The target is an IPT/TIG domain-containing protein from Nocardia.

Target sequence: MAPVLTSLSPASGPATTFSSVVITGSGFSNVGPLSVFFGTKATTFTIDSDTQITAISPTGTGTVQVTVKAELDGTSNGLPFTYV

Starting minibinder sequence: MSEEDFLYLMFKAFVDNENALKLNAQQFLDSVKKGGIRQAYTNHLSAIKEDLSEKEIKEMKKYVDENEKELSEKFKKMSAEEIMKIVKERKNQ

Backbone model:
Amino acid sequence: MAPVLTSLSPASGPATTFSSVVITGSGFSNVGPLSVFFGTKATTFTIDSDTQITAISPTGTGTVQVTVKAELDGTSNGLPFTYV
Amino acid sequence: MSEEDFLYLMFKAFVDNENALKLNAQQFLDSVKKGGIRQAYTNHLSAIKEDLSEKEIKEMKKYVDENEKELSEKFKKMSAEEIMKIVKERKNQ
């Protein structure tokens, strides 16, 4: 089963610097390799638990979809993240 | 491959932005604490692989595979500031 995302905290962040974003959802543990994307940009992250990932938002513009891709189980729904 | 070579390859993409370097190094170290070096390496590779050759990626994976226990234990005790120092010093070589 693909991961499911329920919320981002925060759902916005600076366009010109990096910041920490907590992703809440399910299906993050005991799966194959994961990747976290802010739009098309892959980021560095930690799997905190089956229901929480802490990721680093990259720089960007506008509003992008945050997704989590499990190589063996597929890509999650998106959640919007807005660069300010 | 040395530990310093490995760390430089992991973080050279961020070396010119101190905020980015610190946050990404800390995130990597937190990942090692949660799941060990293999998981931490795998979780961070997609963020950096566009700045690496396939040969470098293969050598890094081999280094992780050959030294998994030692690196996991060592990086649990390392700080983001130590990583930043190593990476900045290697940039200047």
């Amino acid at each position: 089963m693909a991961p499911v995302l329920t919320s981002l905290s925060p759902a916005s962040g600076p366009a010109t610097t990096f910041s920490s974003v907590v992703i809440t959802g399910s299906g993050f543990s005991n799966v194959g390799p994961l990747s976290v994307f802010f739009g098309t940009k892959a980021t560095t992250f930690t799997i905190d638990s089956d229901t929480q990932i802490t990721a680093i938002s990259p720089t960007g513009t506008g509003t992008v979809q945050v997704t989590v891709k499990a190589e063996l189980d597929g890509t999650s729904n998106g959640l919007p993240f807005t660069y300010v | 491959m040395s530990e310093e070579d490995f760390l430089y390859l992991m973080f050279k993409a961020f070396v010119d932005n101190e905020n980015a370097l610190k946050l990404n190094a800390q995130q990597f170290l937190d990942s090692v604490k949660k799941g060990g070096i293999r998981q931490a390496y795998t979780n961070h590779l997609s963020a950096i692989k566009e700045d690496l050759s396939e040969k470098e990626i293969k050598e890094m994976k081999k280094y992780v595979d050959e030294n998994e226990k030692e690196l996991s234990e060592k990086f649990k005790k390392m700080s983001a500031e130590e990583i930043m120092k190593i990476v900045k010093e290697r940039k200047n070589q």

Every structure and binding effect described here is computed; none has been measured.

## Candidate 1

Problem: A colleague thinks F14M+N19S binds more poorly than the starting design. Do the predictions agree?

Solution: Yes, predicted binding is weaker. The binder's Phe14, in a loop, rests against target Phe18, while its Asn19, in helix 2, hydrogen-bonds to that residue's backbone. Neither the flexible methionine nor the shorter serine keeps a steady contact, so either loss could matter. The starting sequence remains the working design.

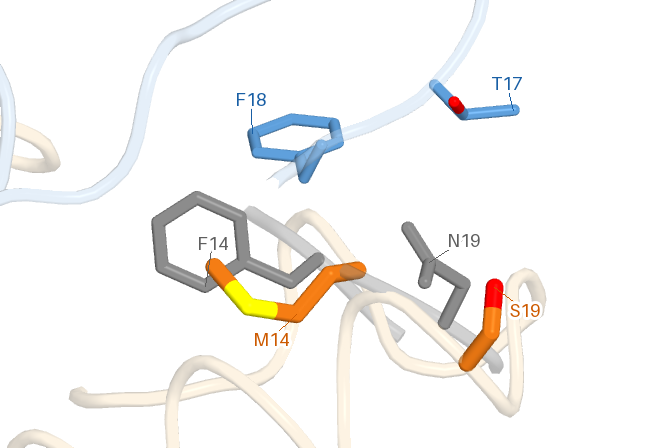
F14M+N19S beside target Thr17 and Phe18, with old side chains in gray, new ones in orange and target residues in blue. The close-ups each come from a single predicted structure, whose polar contacts are dashed; the text counts only contacts that most of the models share.

## Candidate 2

Problem: Would L23Q be worth keeping?

Solution: No, predicted binding declines sharply. The binder's Leu23, in helix 2, nestles against target Phe18, Ser19 and Ile56, and with glutamine no reliable bound arrangement emerges. A polar amide probably suits this largely greasy patch poorly, since burying it sacrifices hydrogen bonds to water.

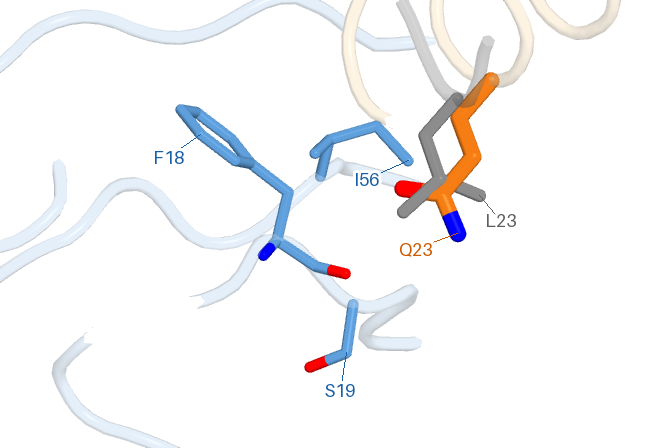
L23Q with target Phe18, Ser19 and Ile56.

## Candidate 3

Problem: Is N24E+N43V harmful or helpful?

Solution: Very harmful, according to the prediction. The binder's Glu24 keeps the hydrogen bond that asparagine makes to target Thr44 and adds packing against Thr44 and Ile56. In helix 3, Val43 touches target Thr44 as well as the original partner, Phe45. Binder Gln27 loses touch with target Thr54, but the contacts hardly explain so large a decline. The pair is dropped.

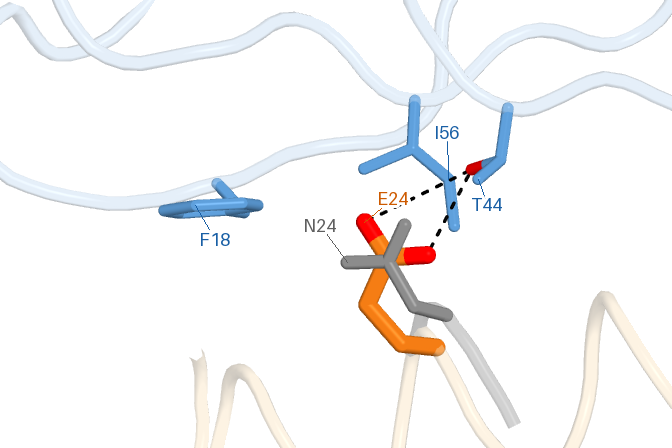
N24E with target Phe18, Thr44 and Ile56.

## Candidate 4

Problem: Imagine a binder that differs from the working design only by H44F. How would its affinity compare?

Solution: Predicted affinity is higher, and this becomes the working design. The binder's His44, in helix 3, lies against target Thr44 and Phe45, hydrogen-bonding to the former and to the backbone of the latter. Phenylalanine keeps only the packing on Thr44.

Elsewhere, binder Gln27 trades packing on target Thr44 and Thr54 for a hydrogen bond to the Thr46 backbone, and binder Lys34 gains a salt bridge with target Asp48. A nonpolar ring may seat the binder in a way that benefits these other residues.

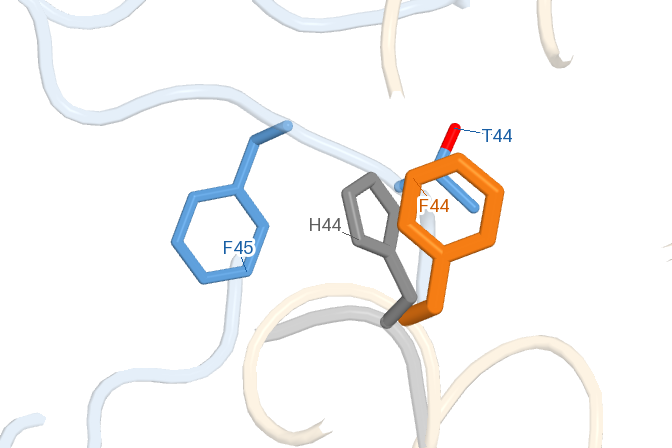
H44F with target Thr44 and Phe45.

## Candidate 5

Problem: What is the net effect of D30N+S31H+K34W?

Solution: A large predicted loss, so the working design stands. These helix 2 positions meet target Thr46, Asp30 only faintly, and Lys34 also pairs with target Asp48. The candidate finds no convincing placement on the target. Added bulk and the loss of lysine's positive charge are plausible causes, but this result cannot separate them.

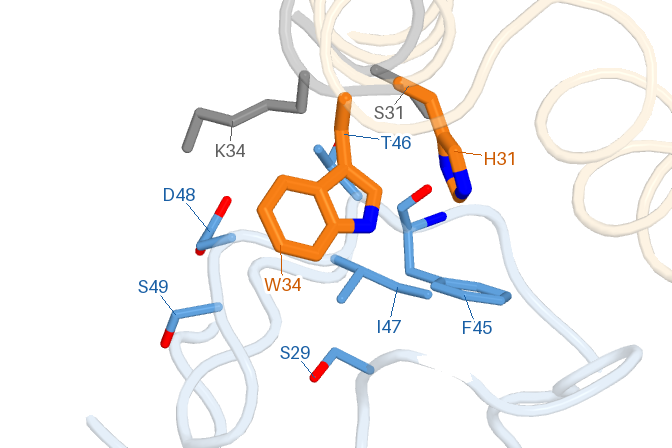
S31H+K34W with target Phe45, Thr46, Ile47 and Asp48.

## Candidate 6

Problem: Is it true, as a colleague suspects, that F14S+N19D binds more poorly than the working design?

Solution: Yes, it is predicted to bind far more poorly and is set aside. Beforehand, binder Phe14 leans on target Phe18, and binder Asn19 hydrogen-bonds to target Thr17 and the Phe18 backbone. Afterward, the complex cannot be modelled with confidence. Serine lacks the ring's packing surface and aspartate lacks the amide's hydrogen-bond donor, so either may loosen the hold on this target loop.

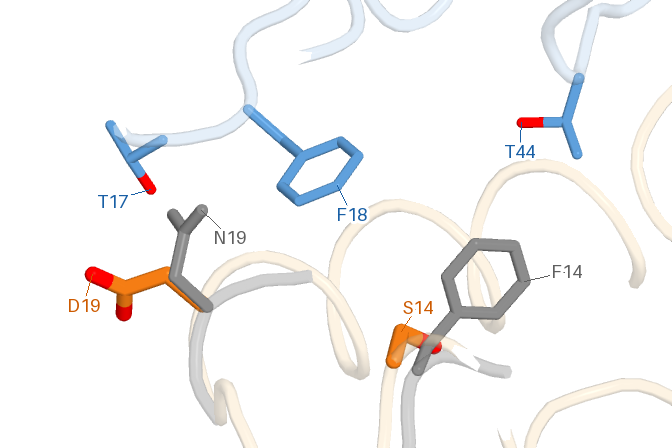
F14S+N19D with target Thr17, Phe18 and Thr44.

## Candidate 7

Problem: If F44T were adopted, would it earn its place?

Solution: No, computed binding falls steeply. The binder's Phe44 presses against target Thr44, whereas the threonine version has no dependable docking position. A small, polar side chain probably cannot fill the space the ring occupies.

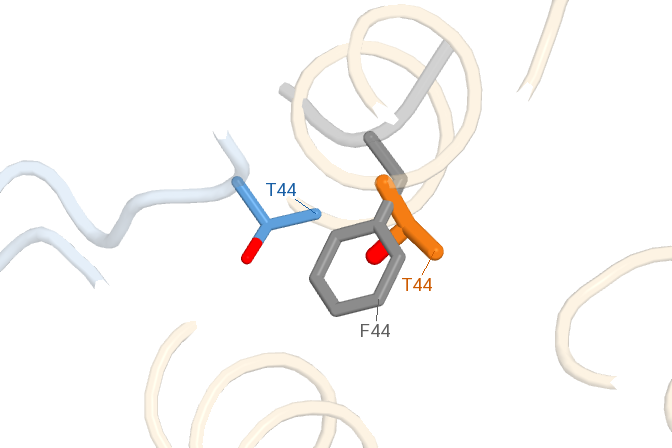
F44T overlaid on the earlier design's pose, beside target Thr44.

## Candidate 8

Problem: Does S31H alone help or harm?

Solution: It harms predicted binding greatly and is not kept. Like serine, binder His31 touches target Thr46, and it adds hydrogen bonds to the backbone of target Phe45 and Ile47. However, binder Phe14 and Asn19 lose their contacts with target Phe18, and binder Lys34 comes off target Thr46. The larger side chain may shift the binder, gaining local bonds at the expense of distant contacts.

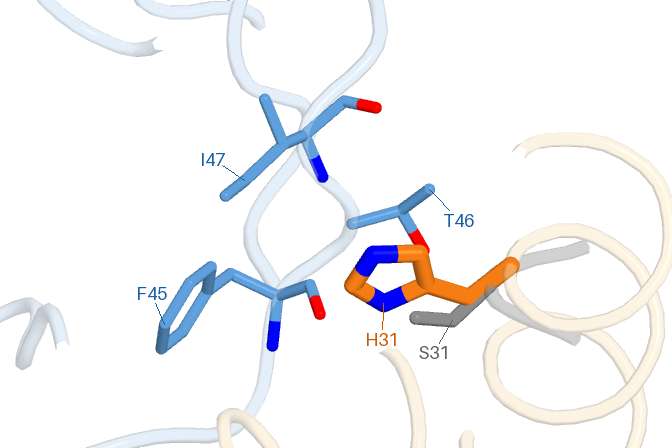
S31H with target Phe45, Thr46 and Ile47.

## Candidate 9

Problem: Suppose the only changes are F14W+S46T. Where would affinity stand?

Solution: Higher, by prediction, and both mutations enter the working design. Binder Trp14 retains the contact with target Phe18 and also reaches Thr44. In helix 3, the binder's new Thr46 preserves serine's hydrogen bond to target Ser35 and adds packing against Ser35 and Ala42.

Binder Thr42 also settles against target Pro33, although the salt bridge from Lys34 disappears. Each mutation enlarges a side chain while preserving its chemistry, which may improve the fit, but neither can be credited alone.

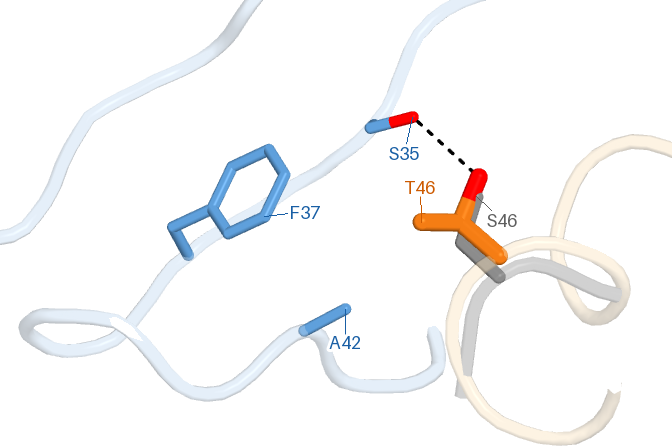
S46T with target Ser35, Phe37 and Ala42.

## Candidate 10

Problem: On balance, what does F44L do to binding?

Solution: It brings a large predicted loss, so phenylalanine stays. Leucine still touches target Thr44, binder Asn24 and Ala47 gain packing there, and the salt bridge to target Asp48 returns. Yet helix 3 loses its Thr42 contact with target Pro33, its Asn43 hydrogen bond to the target's Phe45 backbone and its Thr46 hydrogen bond to target Ser35. Greasiness alone seems insufficient: the flat ring may set the position of the helix.

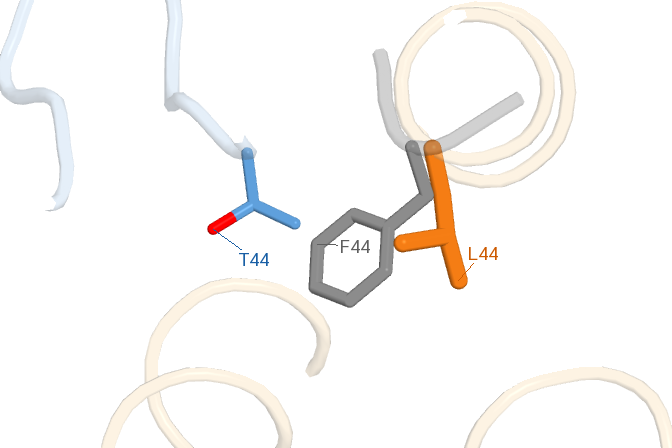
F44L with target Thr44.

## Candidate 11

Problem: A colleague expects L23Y to bind less well than the working design. Is that borne out?

Solution: Yes, modelled binding is far weaker, and leucine stays. Binder Leu23 sits against target Phe18, while the tyrosine version yields no trustworthy complex. Taken with the glutamine result, this suggests a site with little tolerance for extra bulk or polarity.

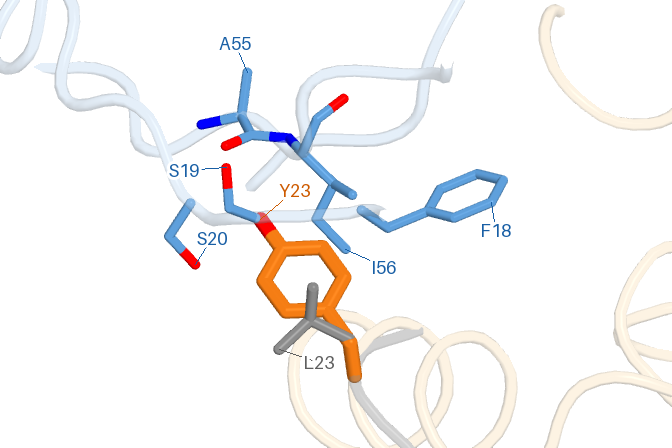
L23Y overlaid on the earlier design's pose, with target Phe18, Ser19, Ser20, Ala55 and Ile56.

## Candidate 12

Problem: Would Q27L+T42V+A47V be worth carrying forward?

Solution: No, predicted binding declines. Binder Gln27, in helix 2, lies across target Thr44, Phe45, Thr46 and Ile56. Leucine keeps that packing and the hydrogen bond from its own backbone, and it touches target Thr54, but it gives up glutamine's side-chain bonds to target Thr46 and Thr54.

Binder Val42 only grazes target Pro33, while Val47 adds target Thr44 to alanine's partners, Ala42 and Thr43. Binder Lys34 regains target Asp48, but packing is lost between binder Trp14 and target Phe18, and between binder Thr46 and target Ser35. No single mutation can be blamed.

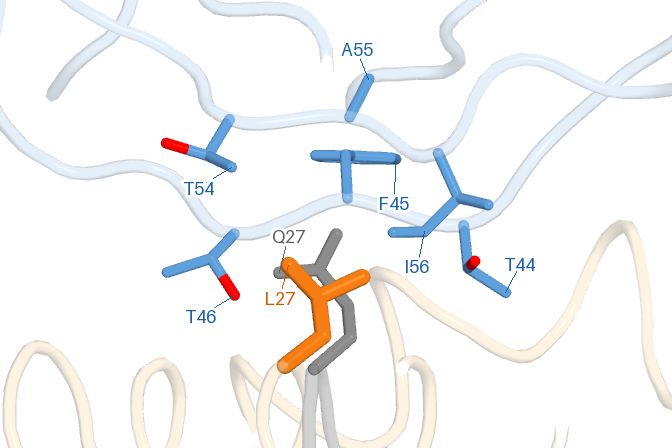
Q27L with target Thr44, Phe45, Thr46, Thr54 and Ile56.

## Candidate 13

Problem: Is N43H+F44Y a help or a hindrance?

Solution: A severe hindrance to predicted binding, so neither mutation is kept. In the working design, Asn43 touches target Phe45 and bonds to its backbone, while Phe44 rests on target Thr44. The candidate's placement is too uncertain to read contacts from. Histidine may disturb the backbone bond, or tyrosine's hydroxyl may lack room or a partner.

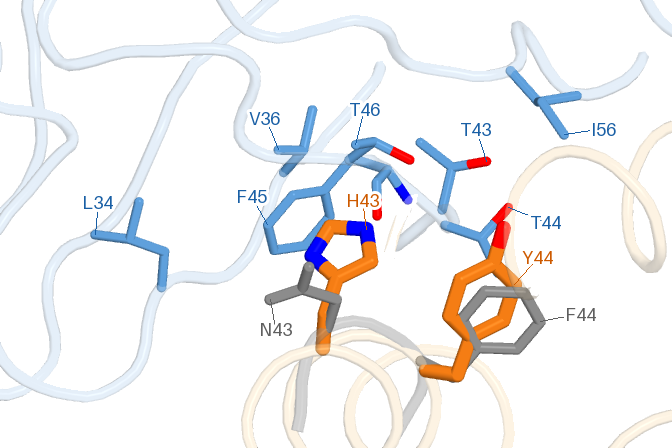
N43H+F44Y overlaid on the earlier design's pose, with target Leu34, Val36, Thr44 and Phe45 among the residues drawn.

## Candidate 14

Problem: Picture the working design with L23V+Q27F+Q39V. How would its affinity compare?

Solution: Expected affinity is much lower, and the candidate is dropped. Before the change, binder Leu23 meets target Phe18, Gln27 bonds to target Thr46 and Thr54, and Gln39 just brushes target Ile47. After it, no clear binding mode emerges. Valine may be too short at position 23, or phenylalanine too bulky at 27, but neither is tested alone.

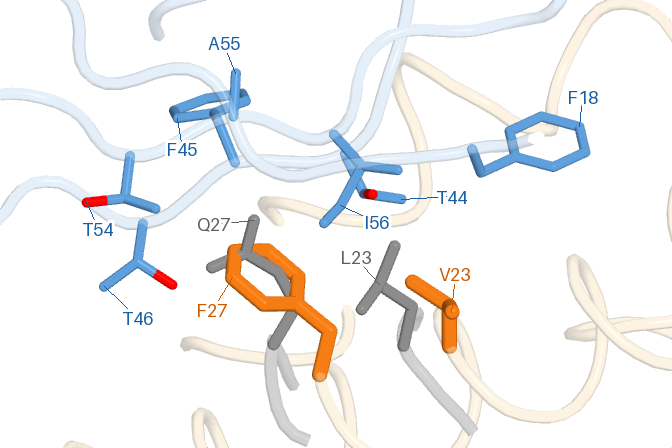
L23V+Q27F with target Phe18, Thr44, Phe45, Thr46, Thr54 and Ile56.

## Candidate 15

Problem: What is the overall effect of Q27G+N43Y?

Solution: A heavy loss in predicted binding, leaving the working design unchanged. Binder Gln27 and Asn43 both touch target Phe45 and hydrogen-bond to the target's backbone, and the candidate cannot be placed reliably. Glycine removes a side chain and tends to destabilize helices, while tyrosine needs much more room than asparagine. Either could be responsible.

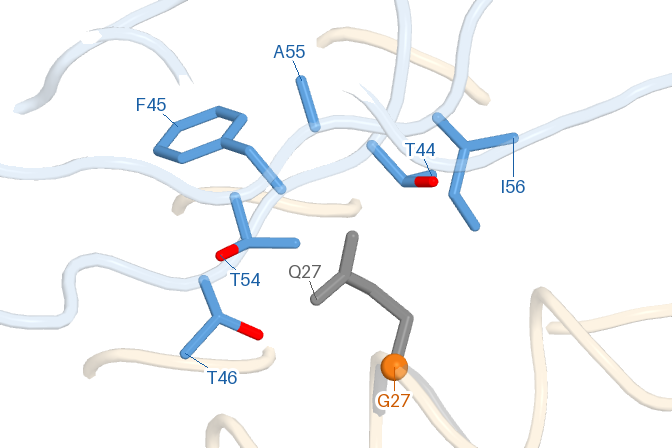
Q27G overlaid on the earlier design's pose, with target Thr44, Phe45, Thr46, Thr54 and Ile56.

## Candidate 16

Problem: A colleague believes N24H+Q27I+S72T binds more poorly than the working design. Does it?

Solution: No, it is predicted to bind more strongly and becomes the working design. Binder His24 gives up asparagine's hydrogen bond to target Thr44 but packs against Phe18 and Thr44 as well as Ile56. Binder Ile27 loses glutamine's side-chain bonds and some packing, yet still touches target Phe45 and Ile56 and bonds through its backbone to target Thr46. The salt bridge from binder Lys34 to target Asp48 returns.

Position 72, in helix 4, makes no lasting target contact before or after. A better fit around the target's nonpolar side chains may explain the gain, though the mutations' separate shares are unknown.

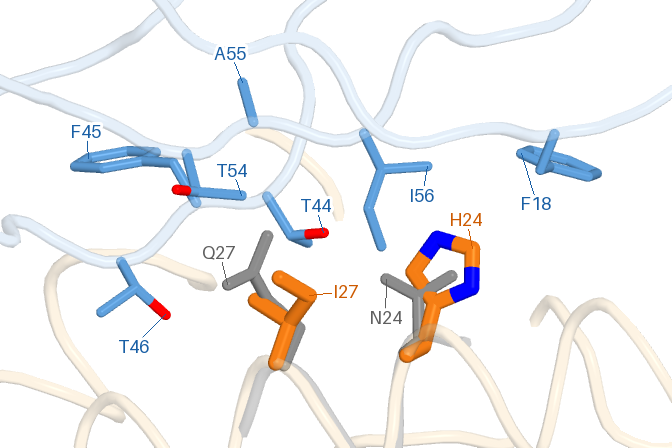
N24H+Q27I with target Phe18, Thr44, Phe45, Thr46 and Ile56.

## What the target favors

Candidate 16 is the best design overall. It carries F14W+N24H+Q27I+H44F+S46T+S72T and is predicted to bind far better than the start, with a confidently modelled interface.

Final sequence: MSEEDFLYLMFKAWVDNENALKLHAQIFLDSVKKGGIRQAYTNFLTAIKEDLSEKEIKEMKKYVDENEKELTEKFKKMSAEEIMKIVKERKNQ

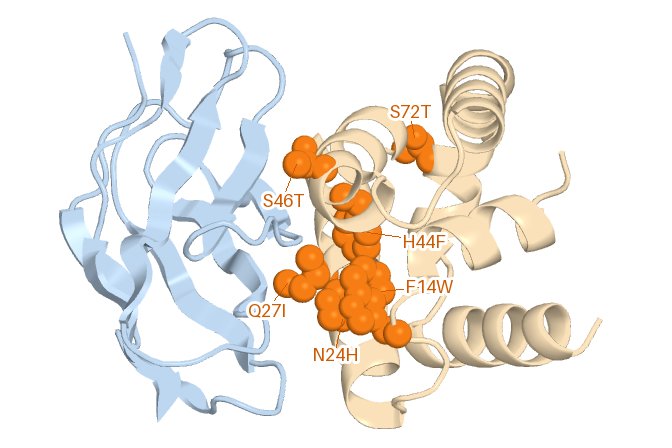
The whole final complex, with the target in pale blue, the binder in pale orange and side chains that differ from the start as orange spheres.

The predictions favor a binder that covers the target's Phe18, Phe45 and Ile56 with well-fitted, mostly nonpolar side chains. On the binder, that means an aromatic residue at 14, with Ala20 and Leu23 alongside it on target Phe18. His24 and Ile27 extend this cover, although they are supported only in combination.

At binder position 44, phenylalanine is preferred over histidine, leucine and threonine for facing target Thr44. Compact polar residues complete the modelled interface: binder Ser31 and Asn43 bond to the target's Phe45 backbone, binder Thr46 bonds to target Ser35, and binder Thr42 meets target Pro33. Lys34 offers a positive charge to target Asp48, but that salt bridge also appears in weaker candidates.

The predictions argue against glutamine or tyrosine at binder position 23, histidine at 31 and loss of the ring at 44. Combinations that replace Asn19 or Asn43 also fare poorly. Above all, they caution against judging a mutation by its own new contacts, since local gains can accompany losses across the rest of the interface.